# Variants of an antibody Fv against AlpA

The target is the putative DNA-binding transcriptional regulator AlpA from Micromonosporaceae.

Target sequence: MAVKSGALLGAHEIRIRLGNVSRQRAYQLTSRDGFPKPVADLAQGQVWLAADVDAWLAVHRPAVPG

Starting Fv, numbered sequentially along each chain: VH: QVQLQQSGPRLVRPSQTLSLTCAISGDSVTNSDIDWSWIRQSPSRGLEWLGRTFYYGFWQNDYAVSVKSRITVNPDTSRNQFTLQLNSVTPEDTALYYCAREKASEKNSRSWYFDYWGQGTLVTVSS VL: QSALTQPASVSGSPGQSITISCTGTSSDVGRGYGFNWYQQHPDKAPKVLLYEDSKRASGVSSRFSGSKSGNTASLTISGLQAEDQADYHCSSLTSKFLWVFGGGTKLTVL

In silico complex, binder last:
């Protein structure tokens, strides 16, 4: 099993961080204005910096229930 | 089978708040693959999407620009329902209001549509 | 809202084909997520016919077909039947995931 450094996230890792959401939900969320831009756009998918996504989550999901 | 049952008053006075409820059976308001929307219809504007609420570990809302300053859509997990509140109504808010379930069209698809709708509630805003 | 433009009415005779257009008035509408079409009979909620420009929802007759060219979507109904008399609505998502509907088209079958 690959040991993840925690520096880079693919689509699968983002789905897990968002609460094990579907591919369609992850696509919806990552396509919105304001979601971090990917740092790579590979044939098998986009890649993000973990730090960027975590900063986005901290801003958009404070610990206050909706 | 999913069913959406609407309830709420049919007459609202100008400047007051319009409140409607959509009760869900056959699905959960916390279904993370689903968005829950309110849509209204009038002769002058046709169908008009108002907003949605959805859950994915947190609750998030999206609202149409035209009503964003006046609208709130709230889930109620204990009753498995969601509500529309529209503040400061005018006669232009008179319409047939629908709740609807919004889903992704297919696995791996990047499109969405409304597959189930409530029965509709005609709300009149009048003195 | 009129970010999607549809004709107000269209008519046809039984057995004919008719086409209803839906044109996005801005670059953000009708491009990224495709067009949907809904059929609405009097006193009933809309029912999805087509999604993603041309894909038929479950149970929808192959007489209903769709296409897109640029920012204009088309719904074609072949072999027109009396029960096709209804209102038809197109819709699309913006890049901010906000829905827009066309003004609707009343189809009369003569």
């Amino acid at each position: 099993m690959a040991v993840k450094s925690g520096a880079l996230l693919g689509a699968h890792e983002i789905r897990i961080r968002l609460g094990n959401v579907s591919r369609q939900r992850a696509y919806q969320l990552t396509s919105r204005d304001g979601f971090p831009k990917p740092v790579a756009d590979l044939a098998q998918g986009q890649v993000w910096l973990a730090a960027d996504v975590d900063a986005w989550l901290a801003v958009h999901r404070p610990a206050v229930p909706g | 089978q999913v069913q959406l049952q609407q309830s709420g008053p049919r007459l609202v006075r100008p400047s007051q708040t319009l409140s409607l409820t959509c009760a869900i059976s056959g699905d959960s308001v916390t279904n993370s693959d689903i968005d829950w929307s309110w849509i209204r219809q009038s002769p002058s504007r046709g169908l008009e999407w108002l907003g949605r609420t959805f859950y994915y570990g947190f609750w998030q809302n999206d609202y149409a620009v035209s009503v964003k300053s006046r609208i709130t859509v709230n889930p109620d997990t204990s009753r498995n329902q969601f509500t529309l509140q529209l503040n400061s109504v005018t006669p232009e808010d008179t319409a047939l209001y629908y709740c609807a379930r919004e889903k992704a069209s297919e696995k791996n698809s990047r499109s969405w549509y409304f597959d189930y709708w409530g029965q509709g509630t005609l709300v009149t805003v009048s003195s | 809202q009129s970010a999607l433009t549809q004709p107000a009415s269209v008519s046809g005779s039984p057995g004919q084909s008719i086409t209803i257009s839906c044109t996005g008035t801005s670059s953000d509408v009708g491009r990224g997520y495709g067009f949907n079409w809904y059929q609405q009979h009097p006193d009933k909620a809309p029912k999805v016919l087509l999604y993603e420009d041309s894909k038929r929802a479950s149970g929808v007759s192959s007489r209903f077909s769709g296409s897109k060219s640029g920012n204009t979507a088309s719904l074609t109904i072949s072999g027109l039947q009396a029960e096709d008399q209804a209102d038809y609505h197109c819709s699309s998502l913006t890049s901010k995931f906000l829905w827009v509907f066309g003004g609707g088209t009343k189809l009369t079958v003569l």

All structures and outcomes described here are model predictions, and none is an experimental measurement.

1. The first mutant combines VH F58Y and Q60R in CDR-H2 and is predicted to be harmless, with no gain over the starting design, which remains the incumbent. Either ring at position 58 rests against target R61. VH Q60 only grazes target L29 and R32, whereas arginine lies against R32, where repulsion between like charges may offset the added contact.

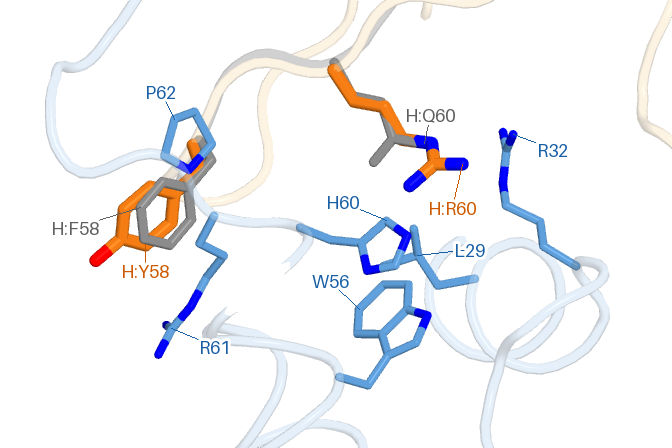
VH F58Y and Q60R near target L29, R32 and R61, with old side chains gray, new ones orange and target residues blue. The close-ups each come from a single predicted structure, whose polar contacts are dashed; the discussion ignores those that don't recur across predictions.

2. VH F54R, in CDR-H2, is expected to reduce affinity sharply. The incumbent's phenylalanine lies against target R25, and the mutant cannot be placed reliably on the target. Losing a hydrophobic ring and bringing a positive charge toward an arginine are both plausible causes.

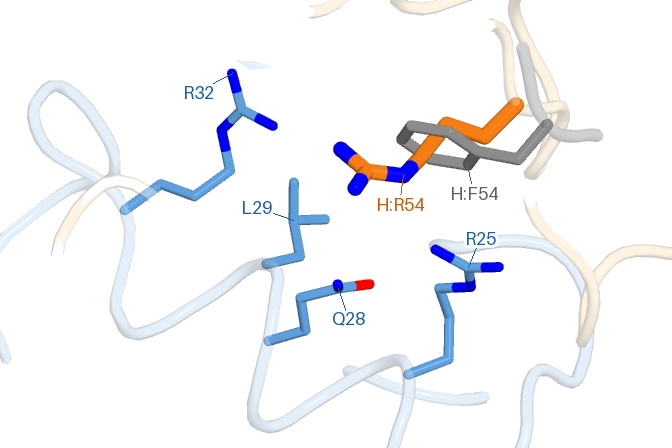
VH F54R with target R25, Q28, L29 and R32.

3. With VH F54W and Y56F in CDR-H2, the Fv is far less likely to bind, by the model. In the incumbent, F54 meets target R25 and Y56 meets target V21 and L29; the mutant has no dependable binding geometry. Keeping both positions aromatic is evidently insufficient, but the effects of the larger indole and the missing hydroxyl cannot be separated.

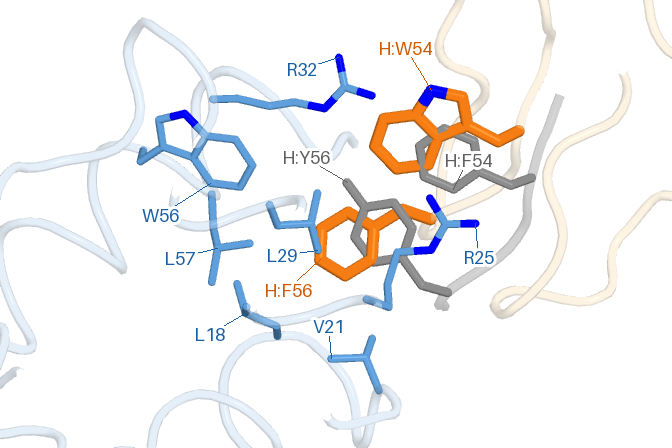
VH F54W and Y56F with target L18, V21, R25 and L29.

4. Pairing VH D33F in CDR-H1 with VH A104L in CDR-H3 gives a mutant that is far inferior by the score. D33 originally hydrogen-bonds to target S22, and A104 sits against target Q24. The larger side chains may crowd this surface, although the modelled complex is too uncertain to show it or to implicate either edit.

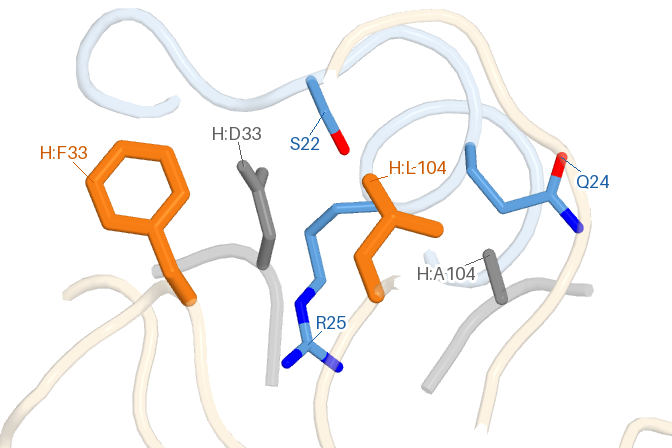
VH D33F and A104L with target S22, Q24 and R25.

5. VH Y56D is expected to leave affinity about unchanged, and is not carried forward. Tyrosine's hydrophobic contacts with target V21 and L29 give way to contact with R25 and a salt bridge to R61. VH F54 also reaches target Q28 and L29, while VH D33 loses its bond to target S22. Gains and losses appear to balance.

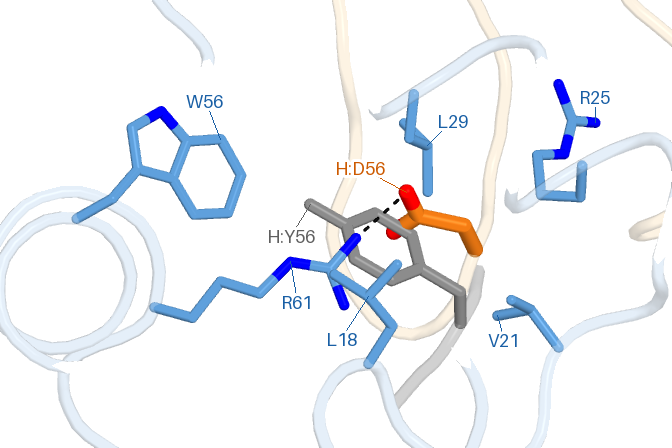
VH Y56D with target V21, R25, L29 and R61.

6. VH F54N is predicted to be very harmful. The ring that lies against target R25 is removed, and no trustworthy pose emerges. Since neutral asparagine fails as arginine does, loss of the hydrophobic ring is a likelier common explanation than charge repulsion alone.

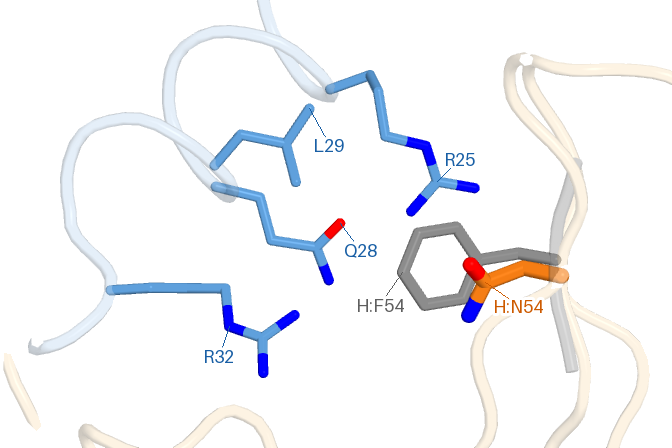
VH F54N with target R25, Q28, L29 and R32.

7. Together, VH G57R and F58R in CDR-H2 are expected to enhance affinity, and this mutant becomes the incumbent. Glycine makes no lasting contact, whereas R57 hydrogen-bonds to the backbone of target L57 and H60, lies along L57 and P62, and pairs backbone to backbone with A63. R58 only brushes target H60 and R61, giving up phenylalanine's closer fit with R61. VH F54 meanwhile extends to target Q28, L29 and R32. The contacts point to R57, although this mutant does not isolate it.

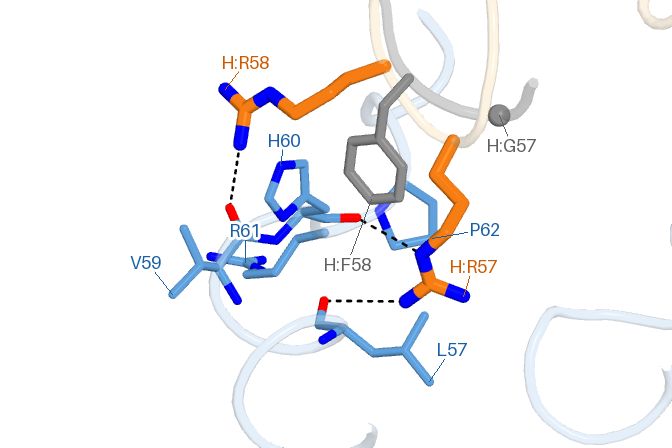
VH G57R and F58R with target L57, H60, R61 and P62, the old binder superimposed on the new pose.

8. VH D35G, in CDR-H1, is inferior to the new incumbent by the score. Aspartate forms a salt bridge with target R25 and a hydrogen bond with Q28, and glycine replaces neither. The carboxylate probably matters because it complements both the charge and the hydrogen-bond donors on this face of the helix.

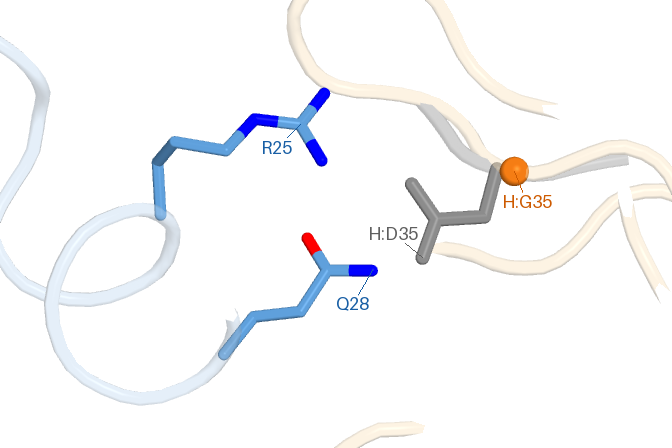
VH D35G with target R25 and Q28.

9. The combination of VH Y55L in CDR-H2 and VL F97Y in CDR-L3 is predicted to be harmful. Leucine loses tyrosine's marginal contact with target R25 and A63, while VL position 97 broadens its reach from target Q28 to include Y27 and S31. VH W112 exchanges target Y27 for R25. These contacts do not clearly explain the result, and neither edit can be blamed alone.

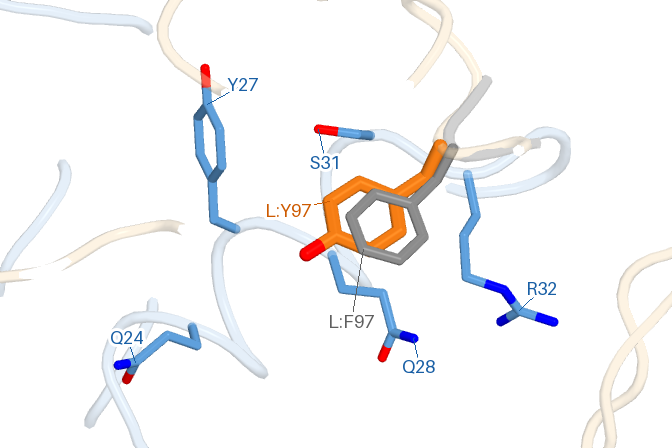
VL F97Y with target Y27, Q28 and S31.

10. VL Y33H, in CDR-L1, makes the Fv more likely to bind, by the model, and joins the incumbent. Tyrosine at this stage hydrogen-bonds to target S31; histidine instead both hydrogen-bonds to and rests against target Y27. VL F97 also gains contact with Y27 as VH W112 loses it. The smaller polar ring may fit better beside the target's tyrosine.

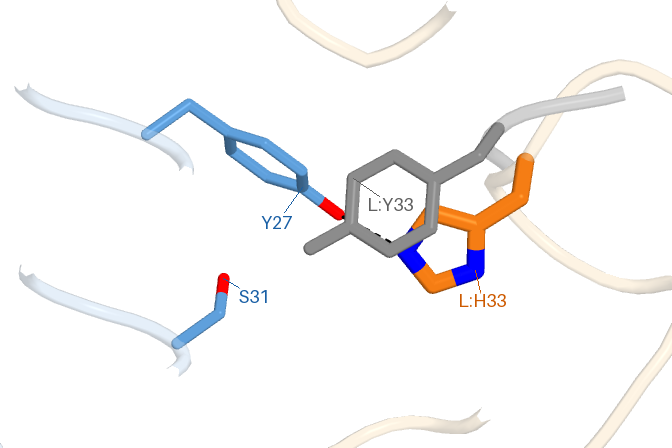
VL Y33H with target Y27 and S31.

11. For VH S32W in CDR-H1 together with VH F54Q, a large reduction in affinity is expected. W32 keeps the backbone hydrogen bond to target R25 and adds contact with G19 and V21. Q54 hydrogen-bonds to target R32 but gives up the ring's packing across R25, Q28, L29 and R32, and VH D35 loses its bond to target Q28. The result agrees with the other edits at position 54, though W32 may contribute.

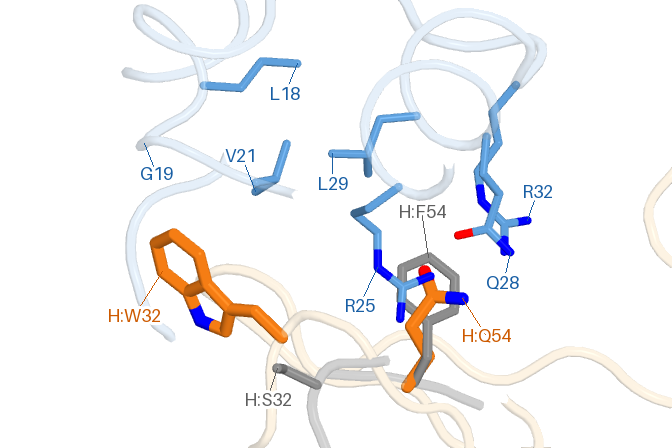
VH S32W and F54Q with target G19, V21, R25, Q28, L29 and R32.

12. VH R57P is far inferior by the score. Proline touches target W56, H60 and P62, but arginine's hydrogen bonds to the backbone of target H60 and A63 disappear. VH F54 also loses target Q28 and L29. Proline lacks an amide hydrogen and restricts the backbone, so it may disturb CDR-H2 beyond the edited site.

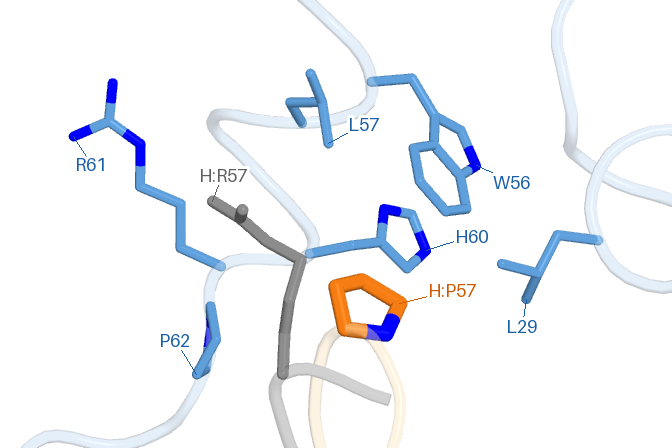
VH R57P with target W56, L57, H60 and P62.

13. In CDR-H3, VH E106S is predicted to be harmless but no help, so the incumbent stands. Both residues hydrogen-bond to target Q24 through their backbone, which probably explains why the side chain matters little. A neighbouring backbone bond to Q24 passes from VH S105 to VH K107.

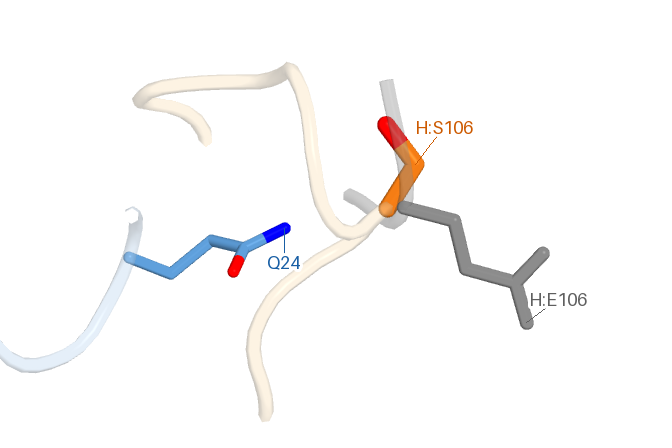
VH E106S with target Q24.

14. The VH R57L mutant is less likely to bind, by the model. Leucine leans against target H60 but lacks arginine's hydrogen bonds to H60 and A63 and its contacts with L57 and P62. Hydrophobic bulk alone seems a poor substitute for a long hydrogen-bond donor. The penalty is smaller than with proline, perhaps because VH F54 keeps its contacts.

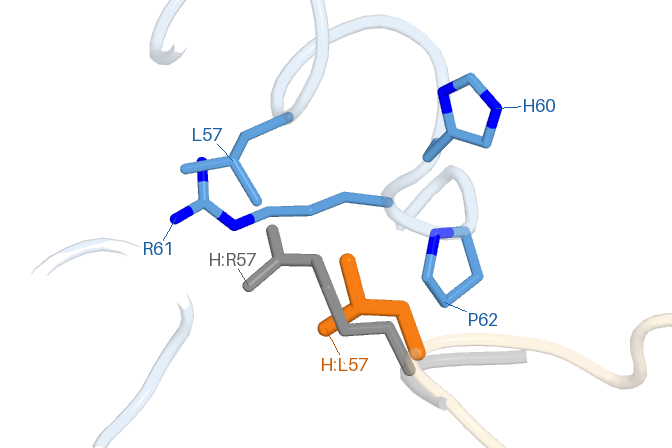
VH R57L with target L57, H60, R61 and P62.

15. VH W112Y, in CDR-H3, is expected to reduce affinity. Tyrosine retains tryptophan's contact with target Q24 and adds a hydrogen bond to its backbone. However, the backbone bonds from VH I34 to target R25 and from VH S105 to target Q24 are lost. The larger indole may help to position the surrounding loops.

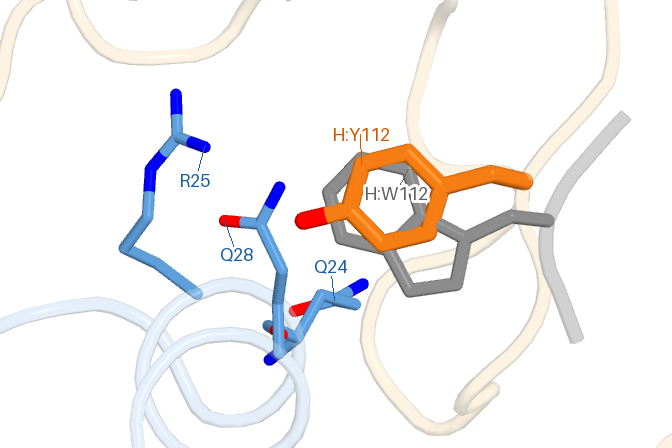
VH W112Y with target Q24, R25 and Q28.

16. VH S109P, also in CDR-H3, is predicted to be helpful and is carried forward. Proline lies against target R23 and Q24, as serine does. VH D33 regains its bond to target S22 and VH W112 reaches target Q28, while the bonds from VH S105 and E106 to target Q24, and from VH Q60 to target R32, disappear. This exchange does not obviously explain the gain; proline may stiffen the loop in a suitable shape.

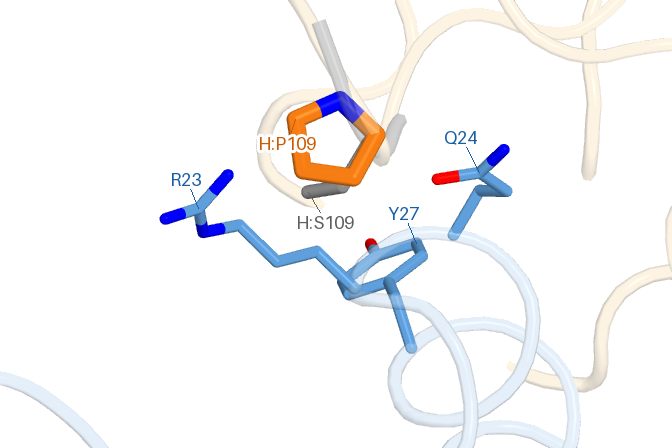
VH S109P with target R23, Q24 and Y27.

17. A mutant with VH Y56I and Q60V in CDR-H2 is far inferior by the score. Isoleucine keeps contact with target V21, L29 and W56 and adds R25, but loses tyrosine's contact with L18 and the hydrogen bond to its backbone. Position 60 stays peripheral. The pose shifts, separating VH F54 from target Q28 and R32, and VH R57 from target L57. Tyrosine may anchor this arrangement, though neither edit is tested alone.

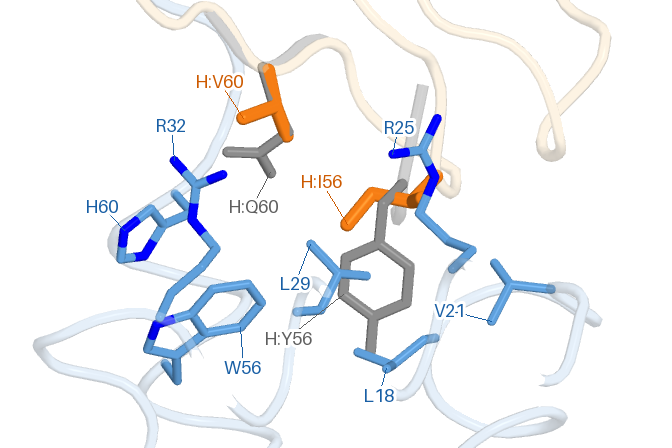
VH Y56I and Q60V with target L18, V21, L29, R32 and W56, the old binder superimposed on the new pose.

The best design overall is mutant 16, which carries VH G57R, F58R and S109P and VL Y33H. It is far superior to the start by the score, and its interface is predicted with confidence.

Final Fv: VH: QVQLQQSGPRLVRPSQTLSLTCAISGDSVTNSDIDWSWIRQSPSRGLEWLGRTFYYRRWQNDYAVSVKSRITVNPDTSRNQFTLQLNSVTPEDTALYYCAREKASEKNPRSWYFDYWGQGTLVTVSS VL: QSALTQPASVSGSPGQSITISCTGTSSDVGRGHGFNWYQQHPDKAPKVLLYEDSKRASGVSSRFSGSKSGNTASLTISGLQAEDQADYHCSSLTSKFLWVFGGGTKLTVL

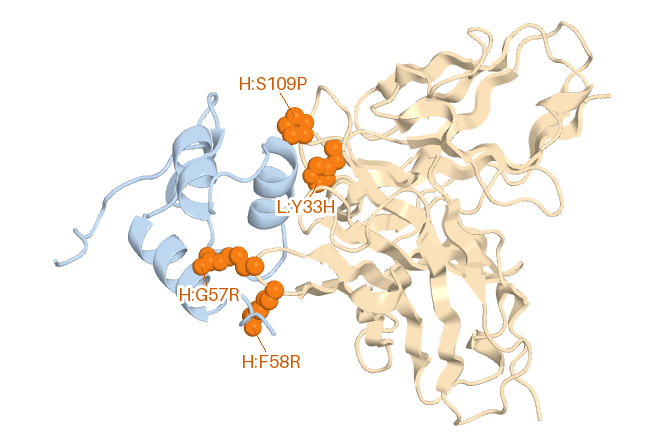
The whole final complex, with the target pale blue, the binder pale orange and side chains that differ from the start as orange spheres.

The predictions favor a binder that covers the target surface from R23 to R32 and also reaches the segment from L57 to A63. The clearest preferences are in VH: phenylalanine at 54 to lie across target R25, Q28, L29 and R32; aspartate at 35 to pair with target R25 and Q28; arginine at 57 to reach target L57, P62 and A63; and tryptophan at 112 beside target Q24. They also favor histidine at VL 33 against target Y27 and proline at VH 109 against target R23 and Q24.

VH 106, which interacts through its backbone, tolerates serine. VH 56 accepts aspartate in the starting design, although tyrosine is the safer choice once it engages target L18. The predictions argue against polar replacements for VH F54, removing the carboxylate of VH D35, proline or leucine at VH 57, and enlarging VH 33 and 104 together. A new local contact is no assurance of better predicted affinity, particularly when established contacts elsewhere are lost.